Side-chain changes in a minibinder for glutaredoxin

The target is a glutaredoxin, a member of a family of small thiol-disulfide redox proteins. Its sequence is: MIYKLSKDNCPYCNQLEGYLKTKNMQKYNKHIVSVHKEKDPEKYNELVEKGNVLSLPVLMREDGTVLTTGFNIQQINLMLKREFGE

The binder has 91 residues and starts as: SRERREMERLIDEADDAFEALLDAGNKANEAAEQGRPYEAKAAAVPDSTVQALFARQLKFQWKLENGEEITEEDLRRMREILAEMQRLASQ

Folding the sequences together gives this model.
Amino acid sequence: MIYKLSKDNCPYCNQLEGYLKTKNMQKYNKHIVSVHKEKDPEKYNELVEKGNVLSLPVLMREDGTVLTTGFNIQQINLMLKREFGE
Amino acid sequence: SRERREMERLIDEADDAFEALLDAGNKANEAAEQGRPYEAKAAAVPDSTVQALFARQLKFQWKLENGEEITEEDLRRMREILAEMQRLASQ
């Protein structure tokens, strides 16, 4: 299980959300918990501190390990495949 | 509607072309890690090019999700996006 950090007025966050809805990426959604700055600020701030998050969106583990930042389709696809192997 | 079903079909095909482009890049990366050459032209397509094409597709994904009408102009534009993705994936 990993976290997706996002916020309002974040174009790259919108692009990541759209990419994760595509046919070949939908299988990862069961492993991803969305944490939105405006909807859950306490959990959001906890994870930002753990990961030293400087920019959004972020895919990260609960222990603070950042898998991706921003929107890079190649990196996102590779890191999710390595993490969950599907 | 017929237009919505066609748009869904076009996006499904585009998603396959995206996967082919990403797979070429992954193979090139794997070859580089092992010190081997990999010369598929699809692997040389910049990430920014792939992301720009996806950003154009995303407009239509959101139109479908939001229940907005899909026009013949939307279909024409999505067919252009798909053709470019397929061209890049097959070079």

The site comprises two mostly helical stretches of the target, from N14 to M25 and from F71 to R82, faced by helices 1 and 3 of the binder. Every structure and outcome here reflects how a prediction model sees the interface, and none comes from an experiment. Each variant makes one change to the current lead, the best design up to that point, and is compared with it.

What happens when D12E lengthens an acidic side chain on binder helix 1?

Result: The calculation disfavors it. Binder D12 lies against target K23 and forms a salt bridge with it, whereas E12 holds no lasting contact. Binder F18 gains a contact with target Y19, but this does not compensate. Since the charge is unchanged, its placement seems to matter.

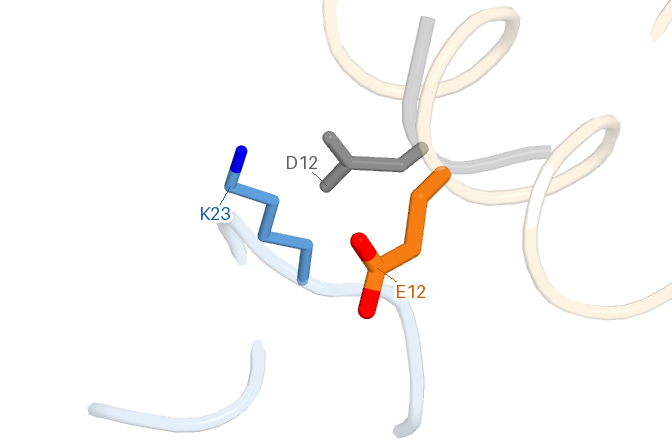
D12E beside target K23, with the old side chain gray, the new one orange and the target blue. Only one of the repeated predictions is pictured each time, with dashes for its possible hydrogen bonds; the description keeps to bonds found in a majority of the models.

How does a short, uncharged residue fare at the same position, in D12T?

Result: It is strongly disfavored, and the model cannot place the binder reliably. Threonine cannot form the salt bridge to target K23, so the two variants together suggest a need for both the charge and the length of aspartate.

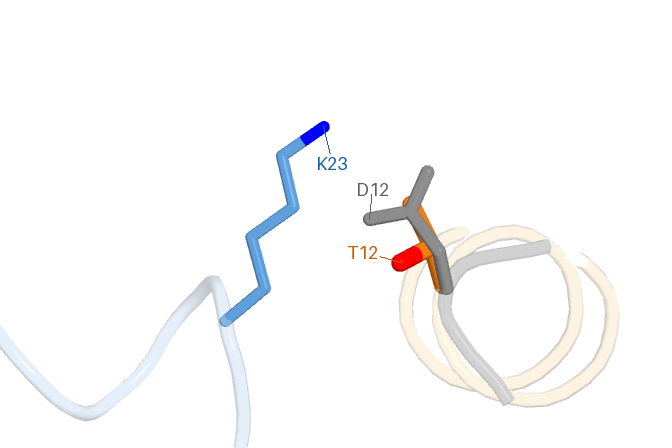
D12T shown with target K23.

On binder helix 3, what follows when F54Y adds a hydroxyl to the ring?

Result: The change is predicted to destabilize the complex greatly. Binder F54 sits among target G18, Y19, T22, F71 and I73, spanning both stretches of the site. With tyrosine, no dependable arrangement emerges. This largely nonpolar pocket probably lacks the room or the hydrogen-bond partner for a hydroxyl.

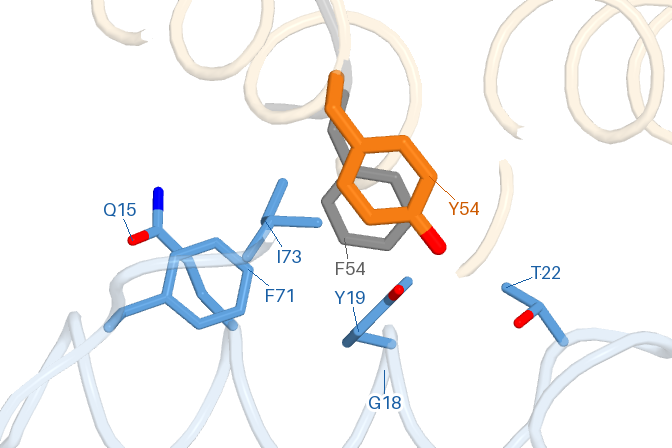
F54Y among target G18, Y19, T22, F71 and I73.

What does an extra methylene do on helix 1 in D16E?

Result: The calculation heavily disfavors it. Binder D16 forms a salt bridge with target K23, while E16 only grazes target N24. Binder D12 also loses its hold on K23, suggesting that the two aspartates engage this lysine as a closely fitted pair.

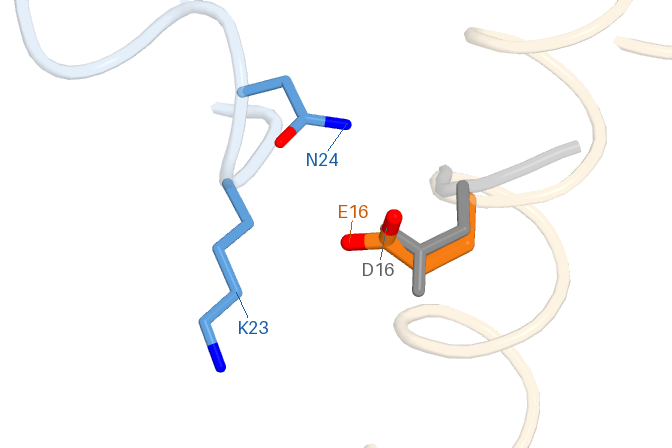
D16E near target K23 and N24.

Suppose F54V replaces the helix 3 ring with a small branched side chain. What is the effect?

Result: A large destabilization is predicted, and the binder's placement becomes uncertain. Valine is nonpolar but presumably too short to fill the space among target Y19, F71 and I73. Taken with tyrosine, it points to a close fit for phenylalanine.

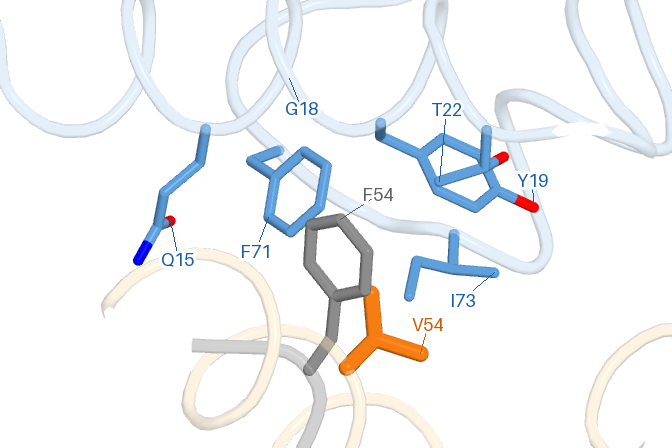
F54V with target Y19, T22, F71 and I73 around it.

Does it matter if G25S gives a helix 1 glycine a side chain?

Result: The prediction is about level, and the starting design remains the current lead. Both residues merely brush target Q74. Binder N26 loses its hydrogen bond to Q74, apparently at little net cost.

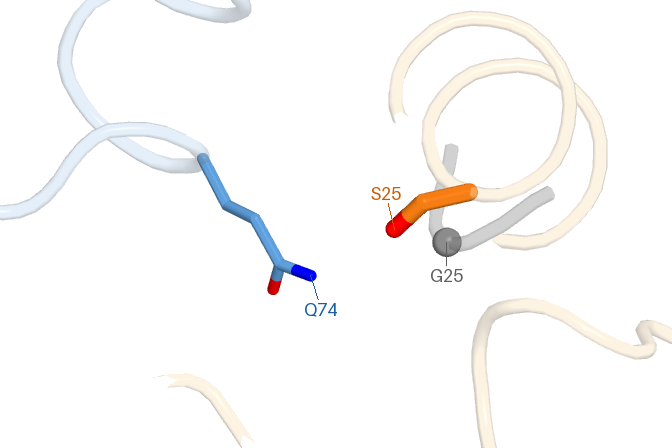
G25S next to target Q74.

What comes of E19S, which shortens and neutralizes a helix 1 side chain?

Result: This variant is disfavored. Serine keeps the contact that glutamate makes with target N24, while the hydrogen bond from binder N26 to target Q74 disappears. G25S loses that bond without penalty, so the contacts do not fully explain the outcome.

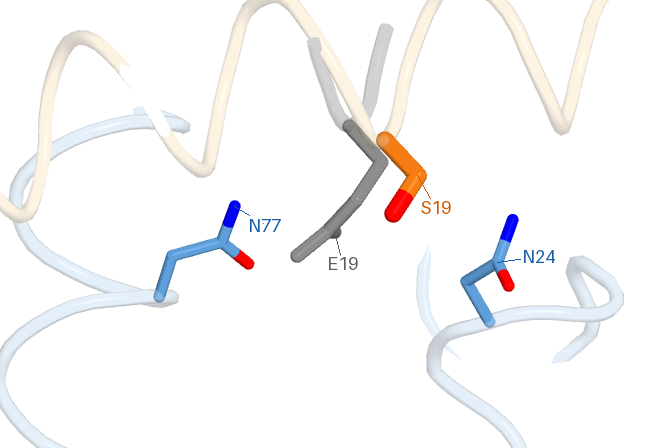
E19S with target N24 and N77.

How does the complex respond to A55L, a larger nonpolar residue on helix 3?

Result: It is predicted to be greatly stabilized, and this variant becomes the current lead. Alanine scarcely reaches target Q15, whereas leucine rests against it. Binder D16 also gains a hydrogen bond to target N24, while binder F54 loses contact with target G18. Leucine plausibly fills a gap beside the methylene groups of Q15.

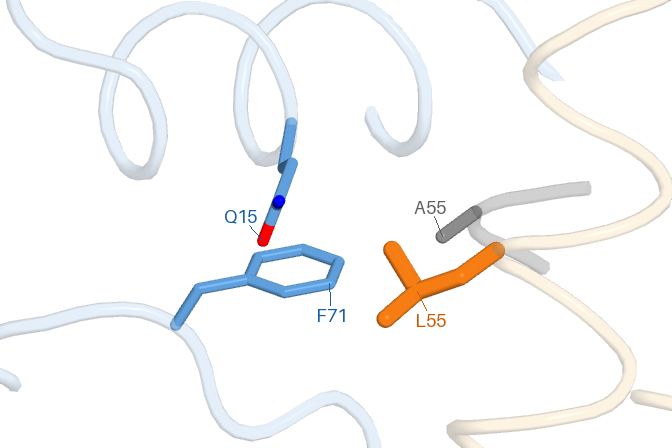
A55L beside target Q15 and F71.

What if L55V then puts valine at that position?

Result: The calculation disfavors it, so L55 stays. Valine only skims target Q15 and F71. The hydrogen bond from binder D16 to target N24 is lost, as is a salt bridge that the current lead makes from binder D23 to target K81. Like alanine, valine appears to lack the necessary reach.

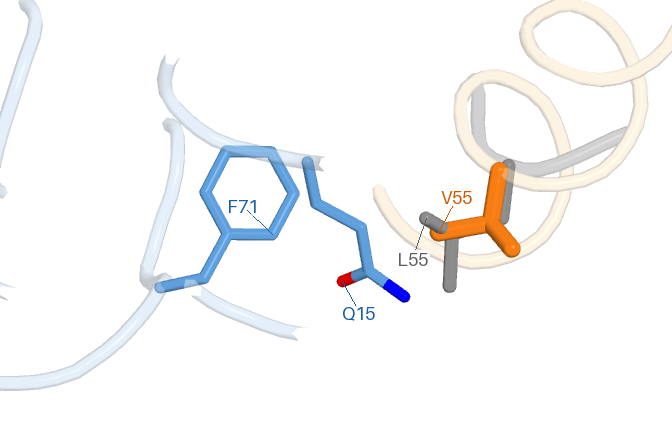
L55V beside target Q15 and F71.

Farther along helix 1, what does the polar-to-nonpolar change N29I do?

Result: It is favored and joins L55 in the current lead. Binder N29 has no persistent partner, but I29 lies against target Q74 and L78. Isoleucine likely extends the interface by covering the leucine and the carbon portion of the glutamine.

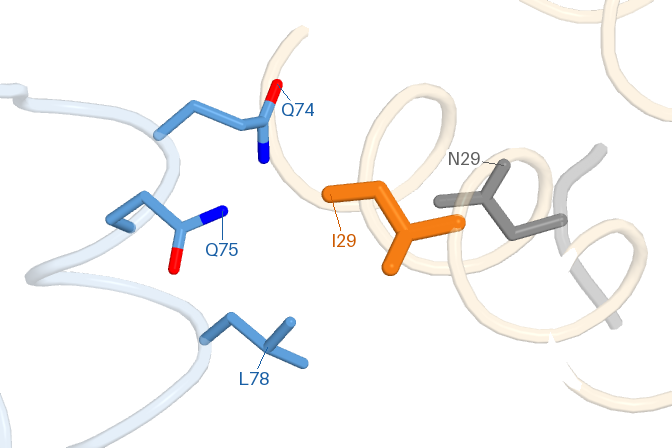
N29I with target Q74, Q75 and L78.

What is the consequence of shortening a helix 3 amide with Q61N?

Result: The calculation is largely indifferent, and Q61 is retained. Its hydrogen bond to the backbone of target G18 gives way to a faint contact with target T22. Binder D12 gains a backbone hydrogen bond to target K23, while binder D15 and D16 lose contacts with target T22 and N24, respectively. These shifts may offset one another.

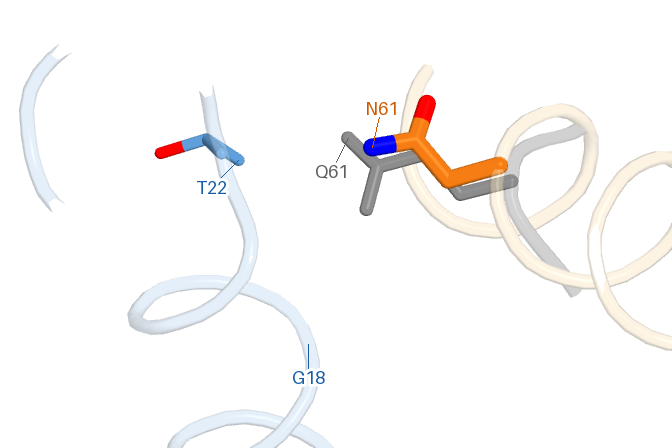
Q61N near target G18 and T22.

How does the design fare when L22G removes a helix 1 side chain?

Result: The change is predicted to destabilize the complex severely. Binder L22 nestles against target I73, Q74 and N77, with a backbone hydrogen bond to Q74. Glycine hardly meets Q74 and N77. Binder E19 and D23 lose their salt bridges to target K81, and E19 trades its hydrogen bond with target N77 for one with N24. The leucine seems to support the surrounding polar contacts, and glycine may also weaken the helix.

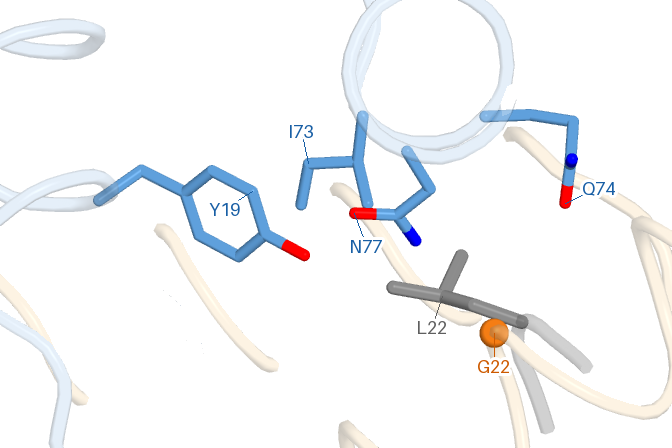
L22G facing target Y19, I73, Q74 and N77.

And if L22W places a bulky ring there?

Result: This too is strongly disfavored. Tryptophan contacts target N77 and L78 but gives up I73 and Q74. Binder D16 loses its bond to target N24, and binder E19 its links to target N77 and K81. The ring probably cannot fit where leucine sits, so an intermediate size appears to suit this position.

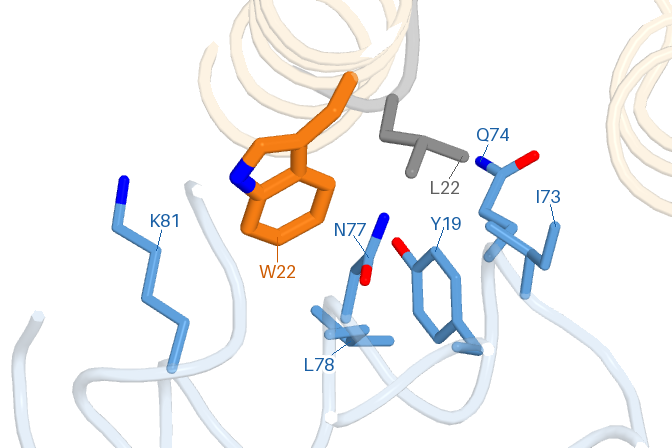
L22W with target I73, Q74, N77, L78 and K81.

What does F60H, a more polar ring on helix 3, do to the prediction?

Result: It leaves it essentially unchanged and is not carried forward. Neither residue keeps contact with the target, which likely explains the tolerance.

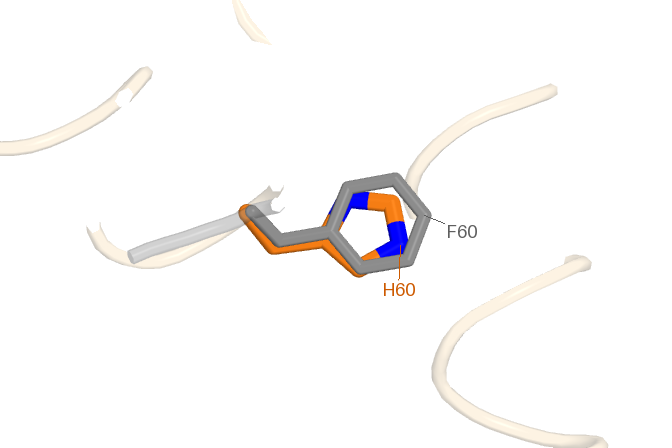
F60H, with no target residue close enough to be drawn.

How about E30F, which exchanges a helix 1 acid for an aromatic residue?

Result: The computed effect is roughly neutral, and E30 stays. Glutamate only fringes target L78 and R82, and phenylalanine finds no regular partner. Binder I29 loses contact with target Q74 without evident cost. Added nonpolar surface seems to offer little unless it meets the target.

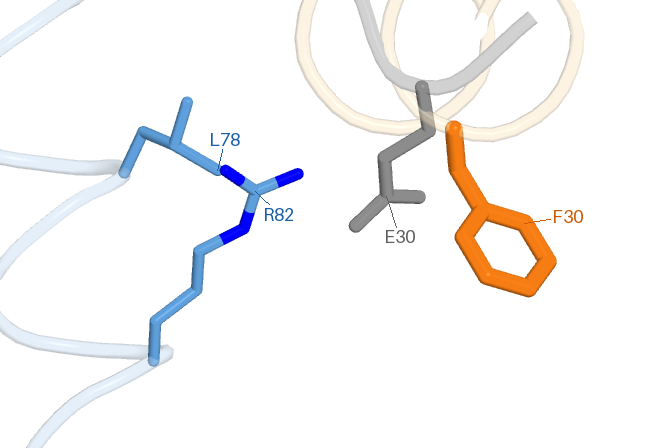
E30F near target L78 and R82.

What happens when L58T puts a smaller, polar residue on helix 3?

Result: The calculation disfavors it. Binder L58 covers target Q15 and G18, while threonine makes no sustained contact. Binder Q61 also loses its bond to the G18 backbone, and binder W62 its contact with target N14. Glycine leaves a shallow hollow on a helix, which leucine is probably better able to fill.

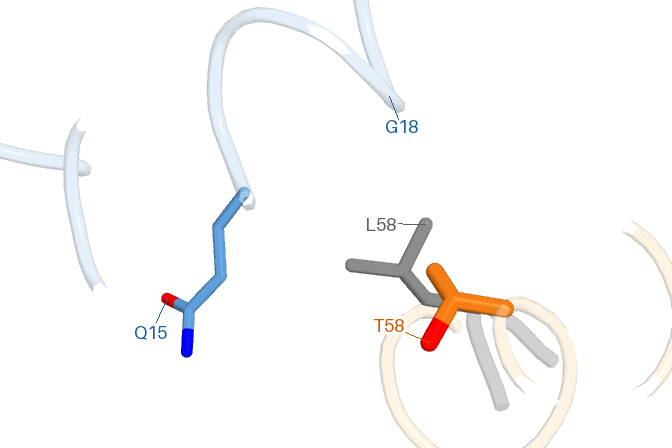
L58T opposite target Q15 and G18.

On helix 1, what follows from trading a ring for an aliphatic side chain in F18L?

Result: The change is predicted to stabilize the complex and is kept. In the current lead, binder F18 has no consistent target contact, whereas L18 settles against target Y19 and I73. The smaller, more flexible side chain may fit more easily into the patch that binder F54 also touches.

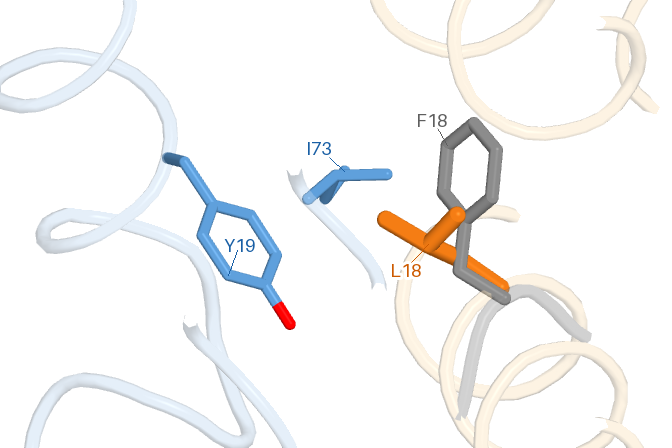
F18L beside target Y19 and I73.

The best design overall carries A55L, N29I and F18L. The calculation strongly favors it over the start and models its interface with confidence. Its sequence is: SRERREMERLIDEADDALEALLDAGNKAIEAAEQGRPYEAKAAAVPDSTVQALFLRQLKFQWKLENGEEITEEDLRRMREILAEMQRLASQ

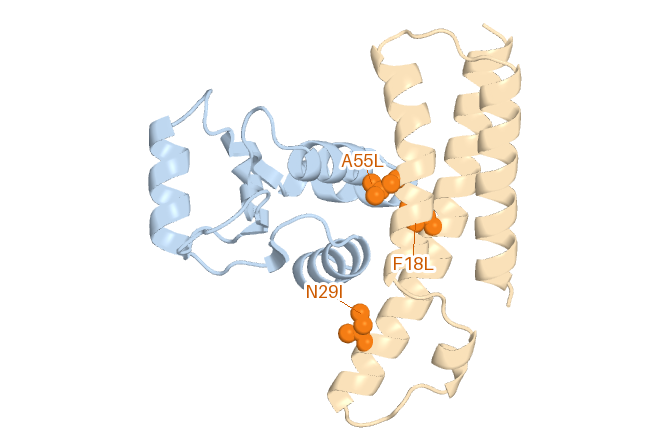
The whole final complex, with the target pale blue, the binder pale orange and the side chains from F18L, N29I and A55L as orange spheres.

The predictions favor a binder that covers target Y19, F71 and I73 with closely sized nonpolar side chains: phenylalanine at binder position 54 and leucines at 18 and 22. Leucines at 55 and 58 extend that surface over target Q15 and G18, and isoleucine at 29 reaches target Q74 and L78.

Around this core, they favor acids facing the target's basic residues, especially short aspartates at binder positions 12 and 16 for target K23. In the final model, binder E19 and D23 pair with target K81, binder E33 with target R82 and binder E65 with target K21, while binder D15 and Q51 hydrogen-bond to the target backbone. Of these six, only E19 is probed by a variant.

The predictions argue against lengthening either aspartate at 12 or 16, removing the acid at 12 or 19, shrinking the side chains at 22, 54, 55 or 58, and placing tryptophan at 22 or tyrosine at 54. The changes tried at binder positions 25, 30, 60 and 61 make little computed difference.